# Mutating a minibinder against a DNA-binding protein

The target was a DNA-binding protein, or possibly one domain of it.

Target sequence: MDASGQPTLDEIEDRFAALAAGRLSRDEADRWAARWVVEDGTAWDDLSWWALNCLYGIDVPAGESGGYLHDDEQVRGWLAELRKRRAR

Starting binder sequence: MSFKEVAEELEKKVDKLIEKGYSAEEILIFALTYLLENGKKEEAASKYAFKTFVKVAEKLGKPYDAAKIYNILEGAKNPEEKIEKLEEIAKQ

Predicted starting complex, target first:
């Protein structure tokens, strides 16, 4: 049993996919990822760390122009990249 | 100290800086520096400080360009370069 209870890459991808599908809100994805990105005692493989950092901050607005800093097209592109890198 | 404990202290200091009239950009620099000085991972510190910046700018009702800040934080080679570039923005 992992002392931190940290998510697997499968669990991270599931959250990412839920976000892209609209089943998980940007607020929910951000809060979930924040728990792990700011955790001092966890070690991550590069791909998991990258994916968590995509999710952390996904709720950030663009500012004056409206909308999100990273739009839905970007989210879908990141999910595709994650799946591609996992298939290697 | 855990990231949570450091961040809680940071938020108290941020509240005081807001009361003293510091800009969101100055508070971003402070938050990033504070977290790094307390030994936090650069990526986590950068994202936490970035989210602090956004919250402060919105609280103050000040316009901001999230992409500009994000691109500095993600594109800089090291923490020193991040701070240098953010200081340039804060002086504007």
């Amino acid at each position: 049993m992992d002392a931190s209870g940290q998510p697997t890459l499968d669990e991270i991808e599931d959250r990412f996919a839920a976000l892209a599908a609209g089943r998980l809100s940007r607020d929910e994805a951000d809060r979930w990822a924040a728990r792990w990105v700011v955790e001092d005692g966890t070690a991550w493989d590069d791909l998991s760390w990258w994916a968590l950092n995509c999710l952390y901050g996904i709720d950030v607005p663009a500012g004056e122009s409206g909308g999100y800093l990273h739009d839905d097209e970007q989210v879908r592109g990141w999910l595709a990249e994650l799946r591609k890198r996992r298939a290697r | 100290m855990s990231f949570k404990e450091v961040a809680e202290e940071l938020e108290k200091k941020v509240d005081k800086l807001i009361e003293k009239g510091y800009s969101a950009e100055e508070i971003l620099i402070f938050a990033l520096t504070y977290l790094l000085e307390n030994g936090k991972k650069e990526e986590a510190a950068s994202k936490y400080a970035f989210k602090t910046f956004v919250k402060v700018a919105e609280k103050l009702g000040k316009p901001y360009d999230a992409a500009k800040i994000y691109n500095i934080l993600e594109g800089a080679k090291n923490p020193e370069e991040k701070i240098e570039k953010l200081e340039e923005i804060a002086k504007q």

All structures and binding outcomes here were predicted by computation, not measured.

## Design 1: K41→E, K51→Q, V54→T

In the starting binder, the first parent, loop residue K41 hydrogen-bonded to the backbone of target T42. On binder helix 3, K51 formed salt bridges with target D30 and D59 and lay against Y56, while V54 rested on target P61.

The predicted verdict was strongly detrimental. No reliable bound structure emerged. Losing the K51 charge was a plausible cause, though the three mutations could not be separated.

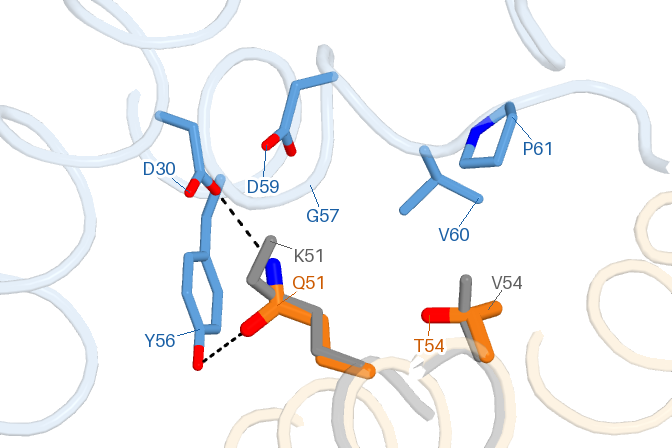
K51→Q and V54→T near target D30, Y56, D59 and P61, with old side chains gray, new ones orange and target residues blue. In every panel, a dashed line is a polar contact in that particular model; the discussion ignores those that don't recur across predictions.

## Design 2: Y48→R, E58→H, Y70→R

Binder Y48 and E58, on helix 3, grazed target Y56 and P61 respectively. Binder Y70, on helix 4, packed against target L69 and H70.

The modelled interaction suffered badly. The binder could not be placed with confidence. Arginine may have been a poor substitute for a ring against target L69, but either other mutation could have contributed.

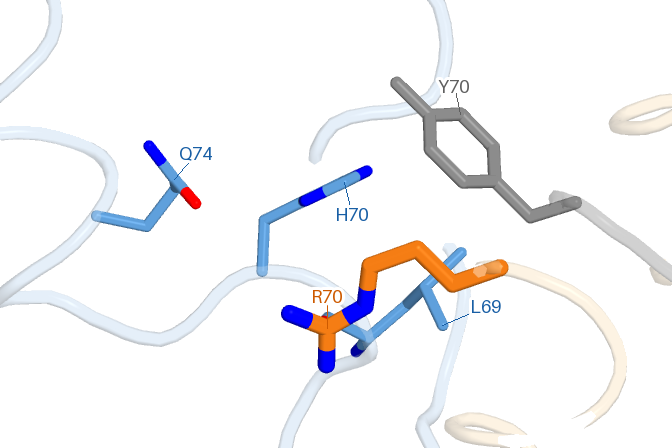
Y70→R beside target L69, H70 and Q74.

## Design 3: K47→S

From helix 3, binder K47 hydrogen-bonded to the backbones of target N53 and Y56 and lay along Y56.

Given K47→S, the design was expected to fall far short of the parent in binding. It yielded no dependable complex. Serine was probably too short to reach those backbone carbonyls or cover the tyrosine ring.

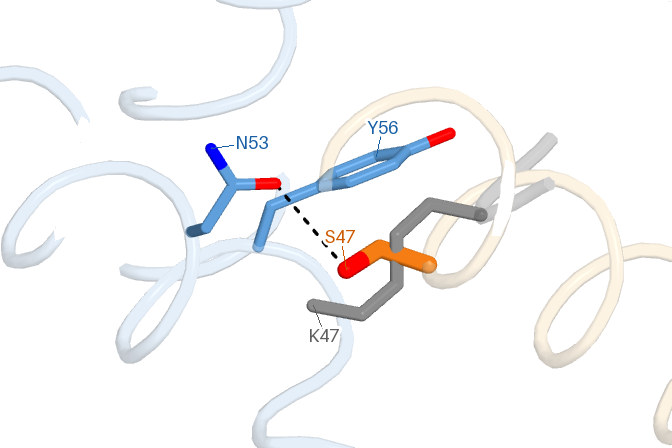
K47→S beside target N53 and Y56.

## Design 4: F3→L, K51→R, E58→I

Binder F3, on helix 1, contacted target V38 and made a backbone hydrogen bond to target D40. Binder K51 bridged target D30 and D59, and binder E58 skimmed target P61.

After these mutations, the binder was predicted to bind much more loosely. L3 kept the V38 contact without the hydrogen bond, R51 kept both salt bridges, and I58 remained peripheral. Elsewhere, binder K47 lost its bond to the target Y56 backbone, and binder P63 left target E64. The bulkier arginine may have shifted its neighbors, although its effect was not isolated.

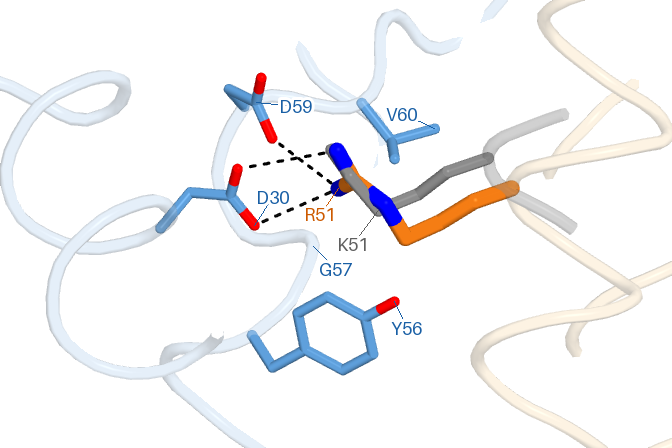
K51→R among target D30, Y56 and D59.

## Design 5: E43→V, Y64→F

Binder E43, on helix 3, lay against target W49, and binder loop residue Y64 against target G63.

The computed effect on binding was favorable, and this design became the parent. V43 still met W49, while F64 kept G63 and added a backbone-to-backbone hydrogen bond with target E64. A nonpolar neighbor may have suited the tryptophan better, or the loops may have paired more closely; neither mutation could be credited alone.

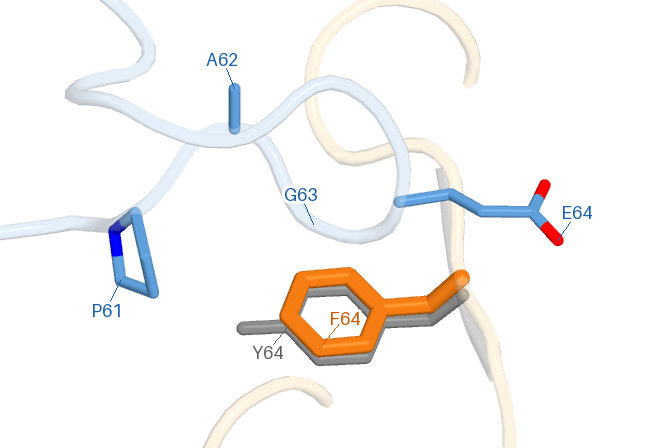
Y64→F beside target P61, A62, G63 and E64.

## Design 6: K51→Q, F64→M

Binder K51 paired with target D30 and D59, while binder F64 touched target G63 and bonded to the backbone of target E64.

In this design, the predicted interaction was greatly weakened. No trustworthy pose was found. Removing the charge between two aspartates and the ring from the loop could each have been costly.

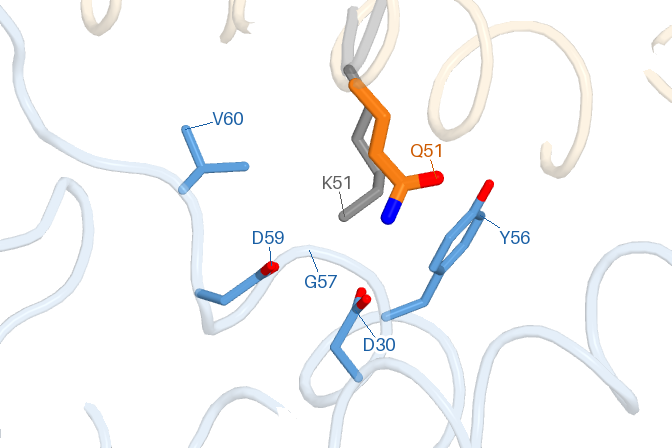
K51→Q, laid onto the earlier design's pose, near target D30, Y56 and D59.

## Design 7: F50→L

Binder F50, on helix 3, sat against the nonpolar target residues V60 and L69.

The prediction judged this mutation beneficial, and L50 was carried forward. The leucine only brushed L69. Binder K41 gained contact with target W49, and binder V43 moved from W49 to target N53. Reduced contact at position 50 did not itself explain the gain; perhaps the smaller side chain let the helix settle differently.

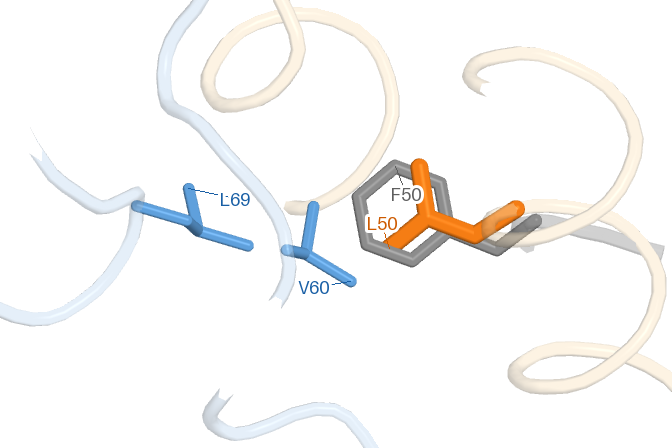
F50→L beside target V60 and L69.

## Design 8: F3→M, K41→W

Binder F3 engaged target V38 and D40. Binder K41 bonded to the target T42 backbone and leaned on target W49.

The computed interaction with the target suffered. M3 retained only V38, W41 scarcely reached target V37, and the salt bridge from binder K40 to target D40 disappeared. Losing these polar links probably loosened this end of the interface.

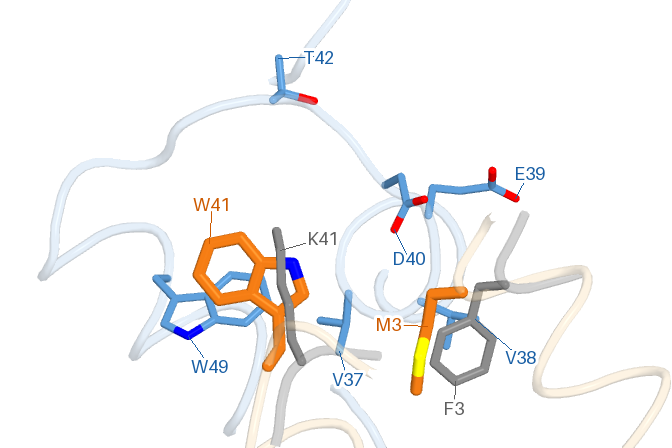
F3→M and K41→W near target V37, V38, D40, T42 and W49.

## Design 9: F64→N, Y70→L

Binder F64 now covered target P61 as well as G63 and kept its backbone bond to target E64. Binder Y70 rested on target L69 and H70.

The design was expected to bind far less well than the parent. Its bound arrangement was uncertain. Both mutations removed rings, which likely supplied broad packing surfaces for the target's loop.

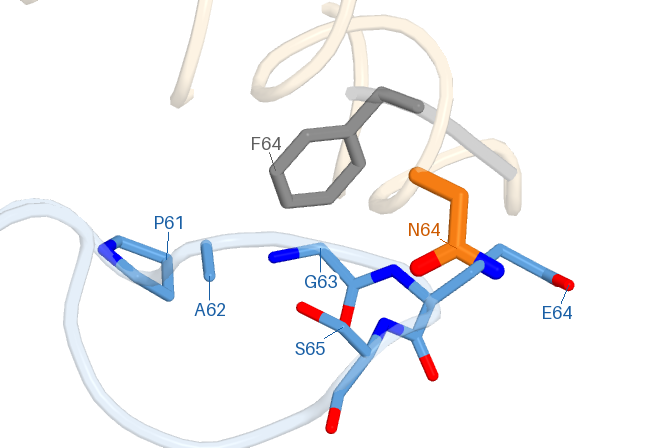
F64→N, laid onto the earlier design's pose, near target P61 through S65.

## Design 10: K41→L, K47→A, F64→S

Binder K41 contacted target T42 and W49, binder K47 held the backbone at target N53 and Y56, and binder F64 covered target P61 and G63.

After these mutations, much looser binding was predicted. No convincing complex formed. Given design 3, shortening K47 may have been enough to cause this.

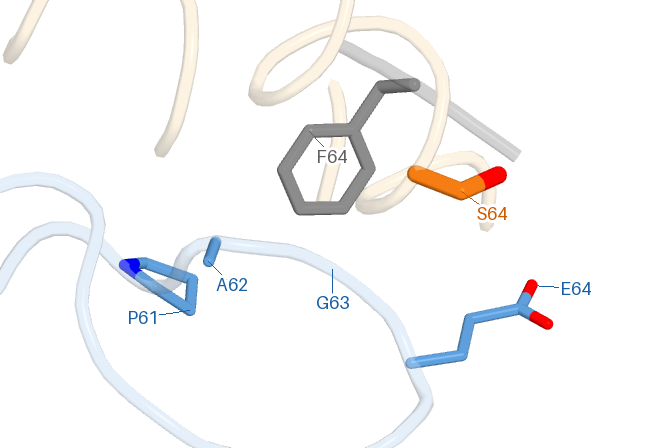
F64→S beside target P61, A62, G63 and E64.

## Design 11: K51→H, E58→D, Y70→F

Binder K51 bridged target D30 and D59, binder E58 grazed target P61, and binder Y70 lay on target L69 and H70.

The modelled effect was highly unfavorable. H51 packed against target Y56, G57 and V60 but formed neither salt bridge. D58 had no lasting contact, and F70 kept the tyrosine's partners. The likeliest cause was that histidine, shorter and mostly neutral, could not satisfy the aspartates.

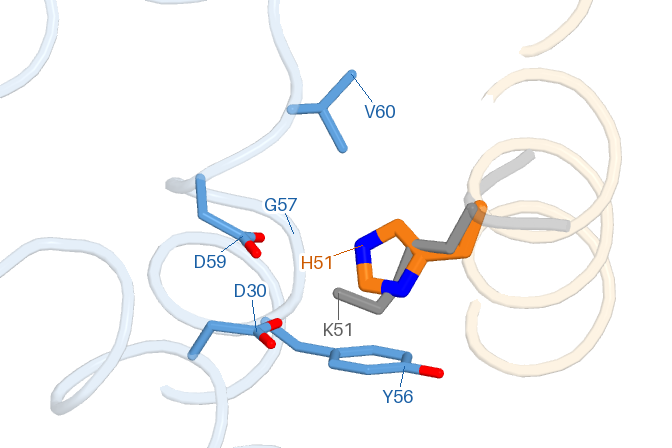
K51→H among target D30, Y56, G57, D59 and V60.

## Design 12: I29→V

Binder I29, on helix 2, had no persistent contact with the target.

The predicted interaction was preserved, and the parent was retained. V29 also stayed clear of the target, so trimming a methyl group there presumably mattered little.

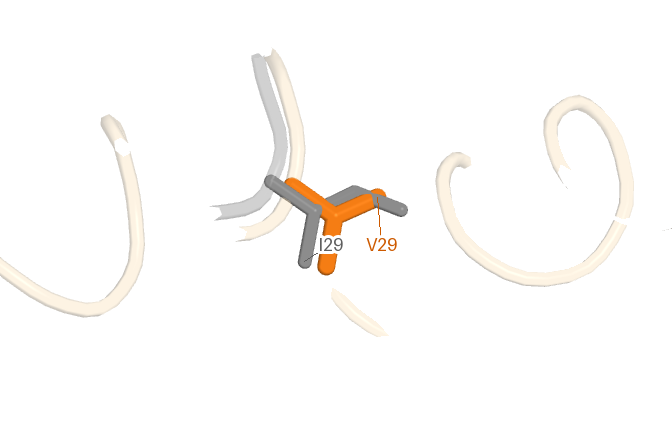
I29→V, with no target residue close enough to draw.

## Design 13: K40→M, F64→Y, Y70→F

Binder loop residue K40 formed a salt bridge with target D40. Binder F64 met target P61, G63 and E64, and binder Y70 met target L69 and H70.

The computed verdict was inconsequential, and the parent stayed. M40 only skimmed target V38, and binder F3 traded its hydrogen bond to target D40 for packing. Y64 kept G63 and the backbone bond, and F70 kept both partners. Unless the effects cancelled, neither the salt bridge nor the ring hydroxyls mattered much.

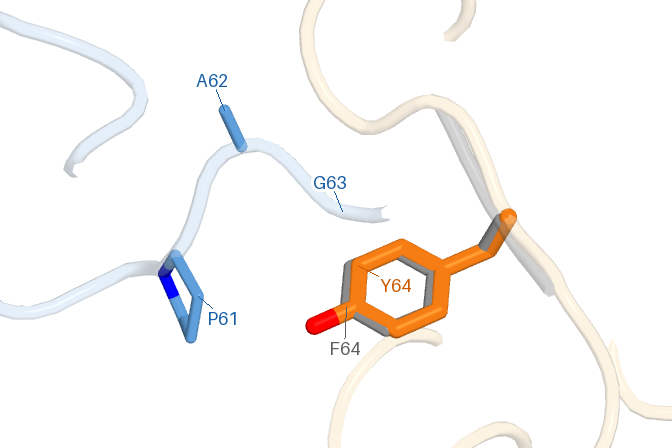
F64→Y beside target P61, A62 and G63.

## Design 14: Y48→K, E58→K

Binder Y48 and E58 made only glancing contact with target Y56 and P61 respectively.

The predicted interaction suffered severely. Both lysines remained just as peripheral. Binder P63 lost target E64, and binder F64 exchanged its backbone-to-backbone bond with that residue for another hydrogen bond and packing. These modest shifts did not explain so large a loss.

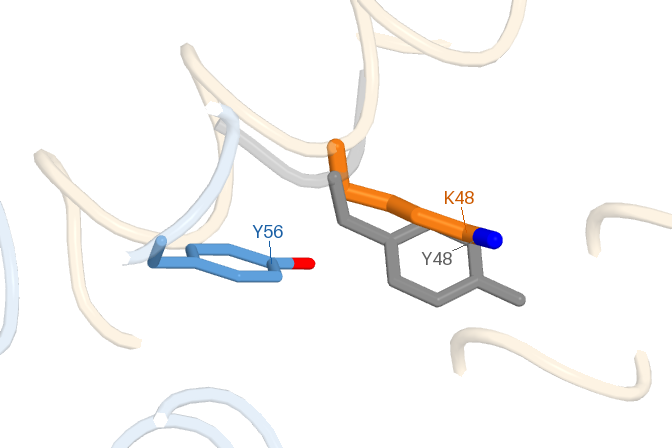
Y48→K beside target Y56.

## Design 15: A67→P

Binder A67, early in helix 4, lightly touched target A62 and L69.

Given A67→P, the design was expected to roughly equal the parent, which was kept. Proline packed more fully against both residues without evident benefit. It was probably tolerated because a helix's first turn does not need every backbone amide hydrogen.

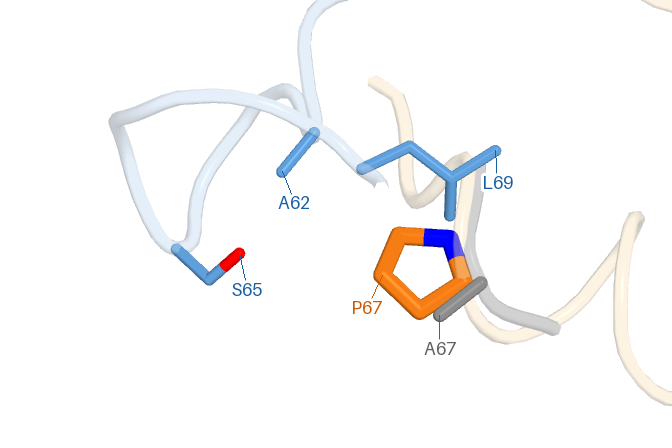
A67→P near target A62, S65 and L69.

## Design 16: V43→G, P63→R, D65→V

Binder V43 contacted target N53. In the binder's loop, P63 rested on target E64 and D65 grazed target A62.

After these mutations, the binder was expected to hold far more loosely. It could not be reliably positioned. Introducing glycine and removing proline may have made both contact regions too flexible.

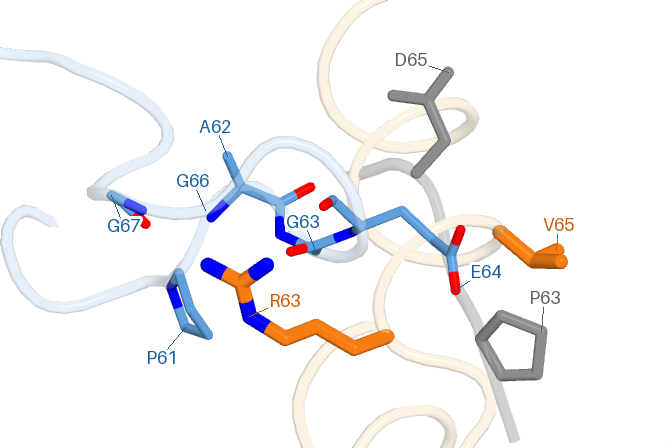
P63→R and D65→V, laid onto the earlier design's pose, near target A62, G63 and E64.

## Design 17: F64→D

Binder F64 lay over target P61 and G63, its backbone bonded to that of target E64.

The predicted effect was sharply unfavorable. No credible pose remained. Aspartate probably failed to replace the ring's packing, and its charge may have been repelled by the acidic target.

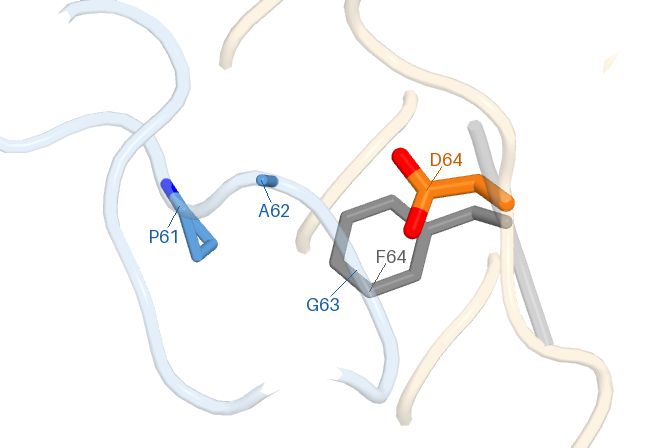
F64→D beside target P61, A62 and G63.

## Design 18: K40→Q, V43→P, A67→P

Binder K40 paired with target D40, binder V43 touched target N53, and binder A67 brushed target A62 and L69.

The modelled interaction was strengthened, and all three mutations were kept. Q40 made no stable contact, P43 packed against target W49 and N53, and P67 against target A62 and L69. Binder F3 lost its bond to target D40, but binder K4 gained a backbone-to-backbone bond with target V38 and contact with target E39. Binder E42 added a backbone hydrogen bond to target W49.

Since A67→P alone had been neutral, proline at the start of helix 3 was a plausible source of the gain, though it was never tested alone.

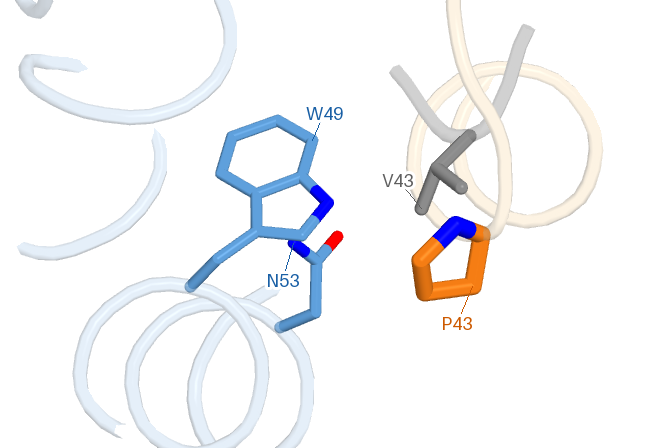
V43→P beside target W49 and N53.

## The resulting binder

Design 18 was the best overall, with predicted binding far better than the start. It carried K40→Q, E43→P (by way of valine), F50→L, Y64→F and A67→P.

Final binder sequence: MSFKEVAEELEKKVDKLIEKGYSAEEILIFALTYLLENGQKEPAASKYALKTFVKVAEKLGKPFDAPKIYNILEGAKNPEEKIEKLEEIAKQ

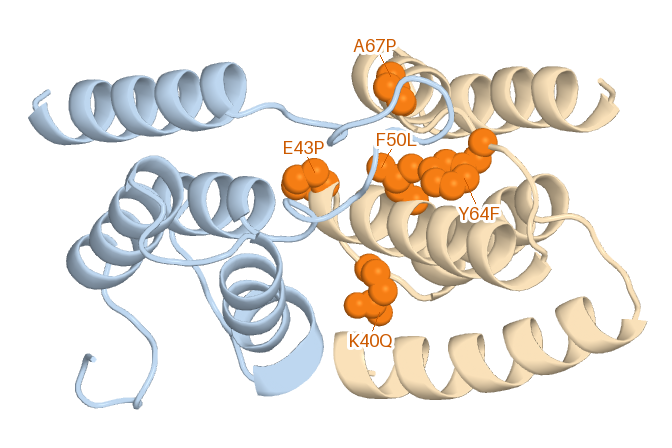
The final complex, with the target pale blue, the binder pale orange and side chains that differ from the start as orange spheres.

## What the target wants from a binder

The predictions favored two lysines on binder helix 3: K47 to reach the backbone of target N53 and Y56, and K51 to pair with target D30 and D59. They also favored phenylalanine or tyrosine at binder position 64, against the target loop from P61 to E64. Single mutations supported the importance of positions 47 and 64, whereas K51 was only replaced in combinations.

Around this core, the favored binder had leucine rather than phenylalanine at 50, an aromatic ring at 70 against target L69 and H70, and a compact nonpolar residue at 43 near target W49 and N53, with proline in the best design. Binder positions 29, 40 and 67 tolerated the substitutions tried.

The predictions argued against shortening binder K47, removing the ring at 64, or replacing K51, even with arginine. Designs that altered binder F3, K41, Y48 or E58 also consistently lost predicted binding, but always carried several mutations, so the case for leaving each of those alone was less certain.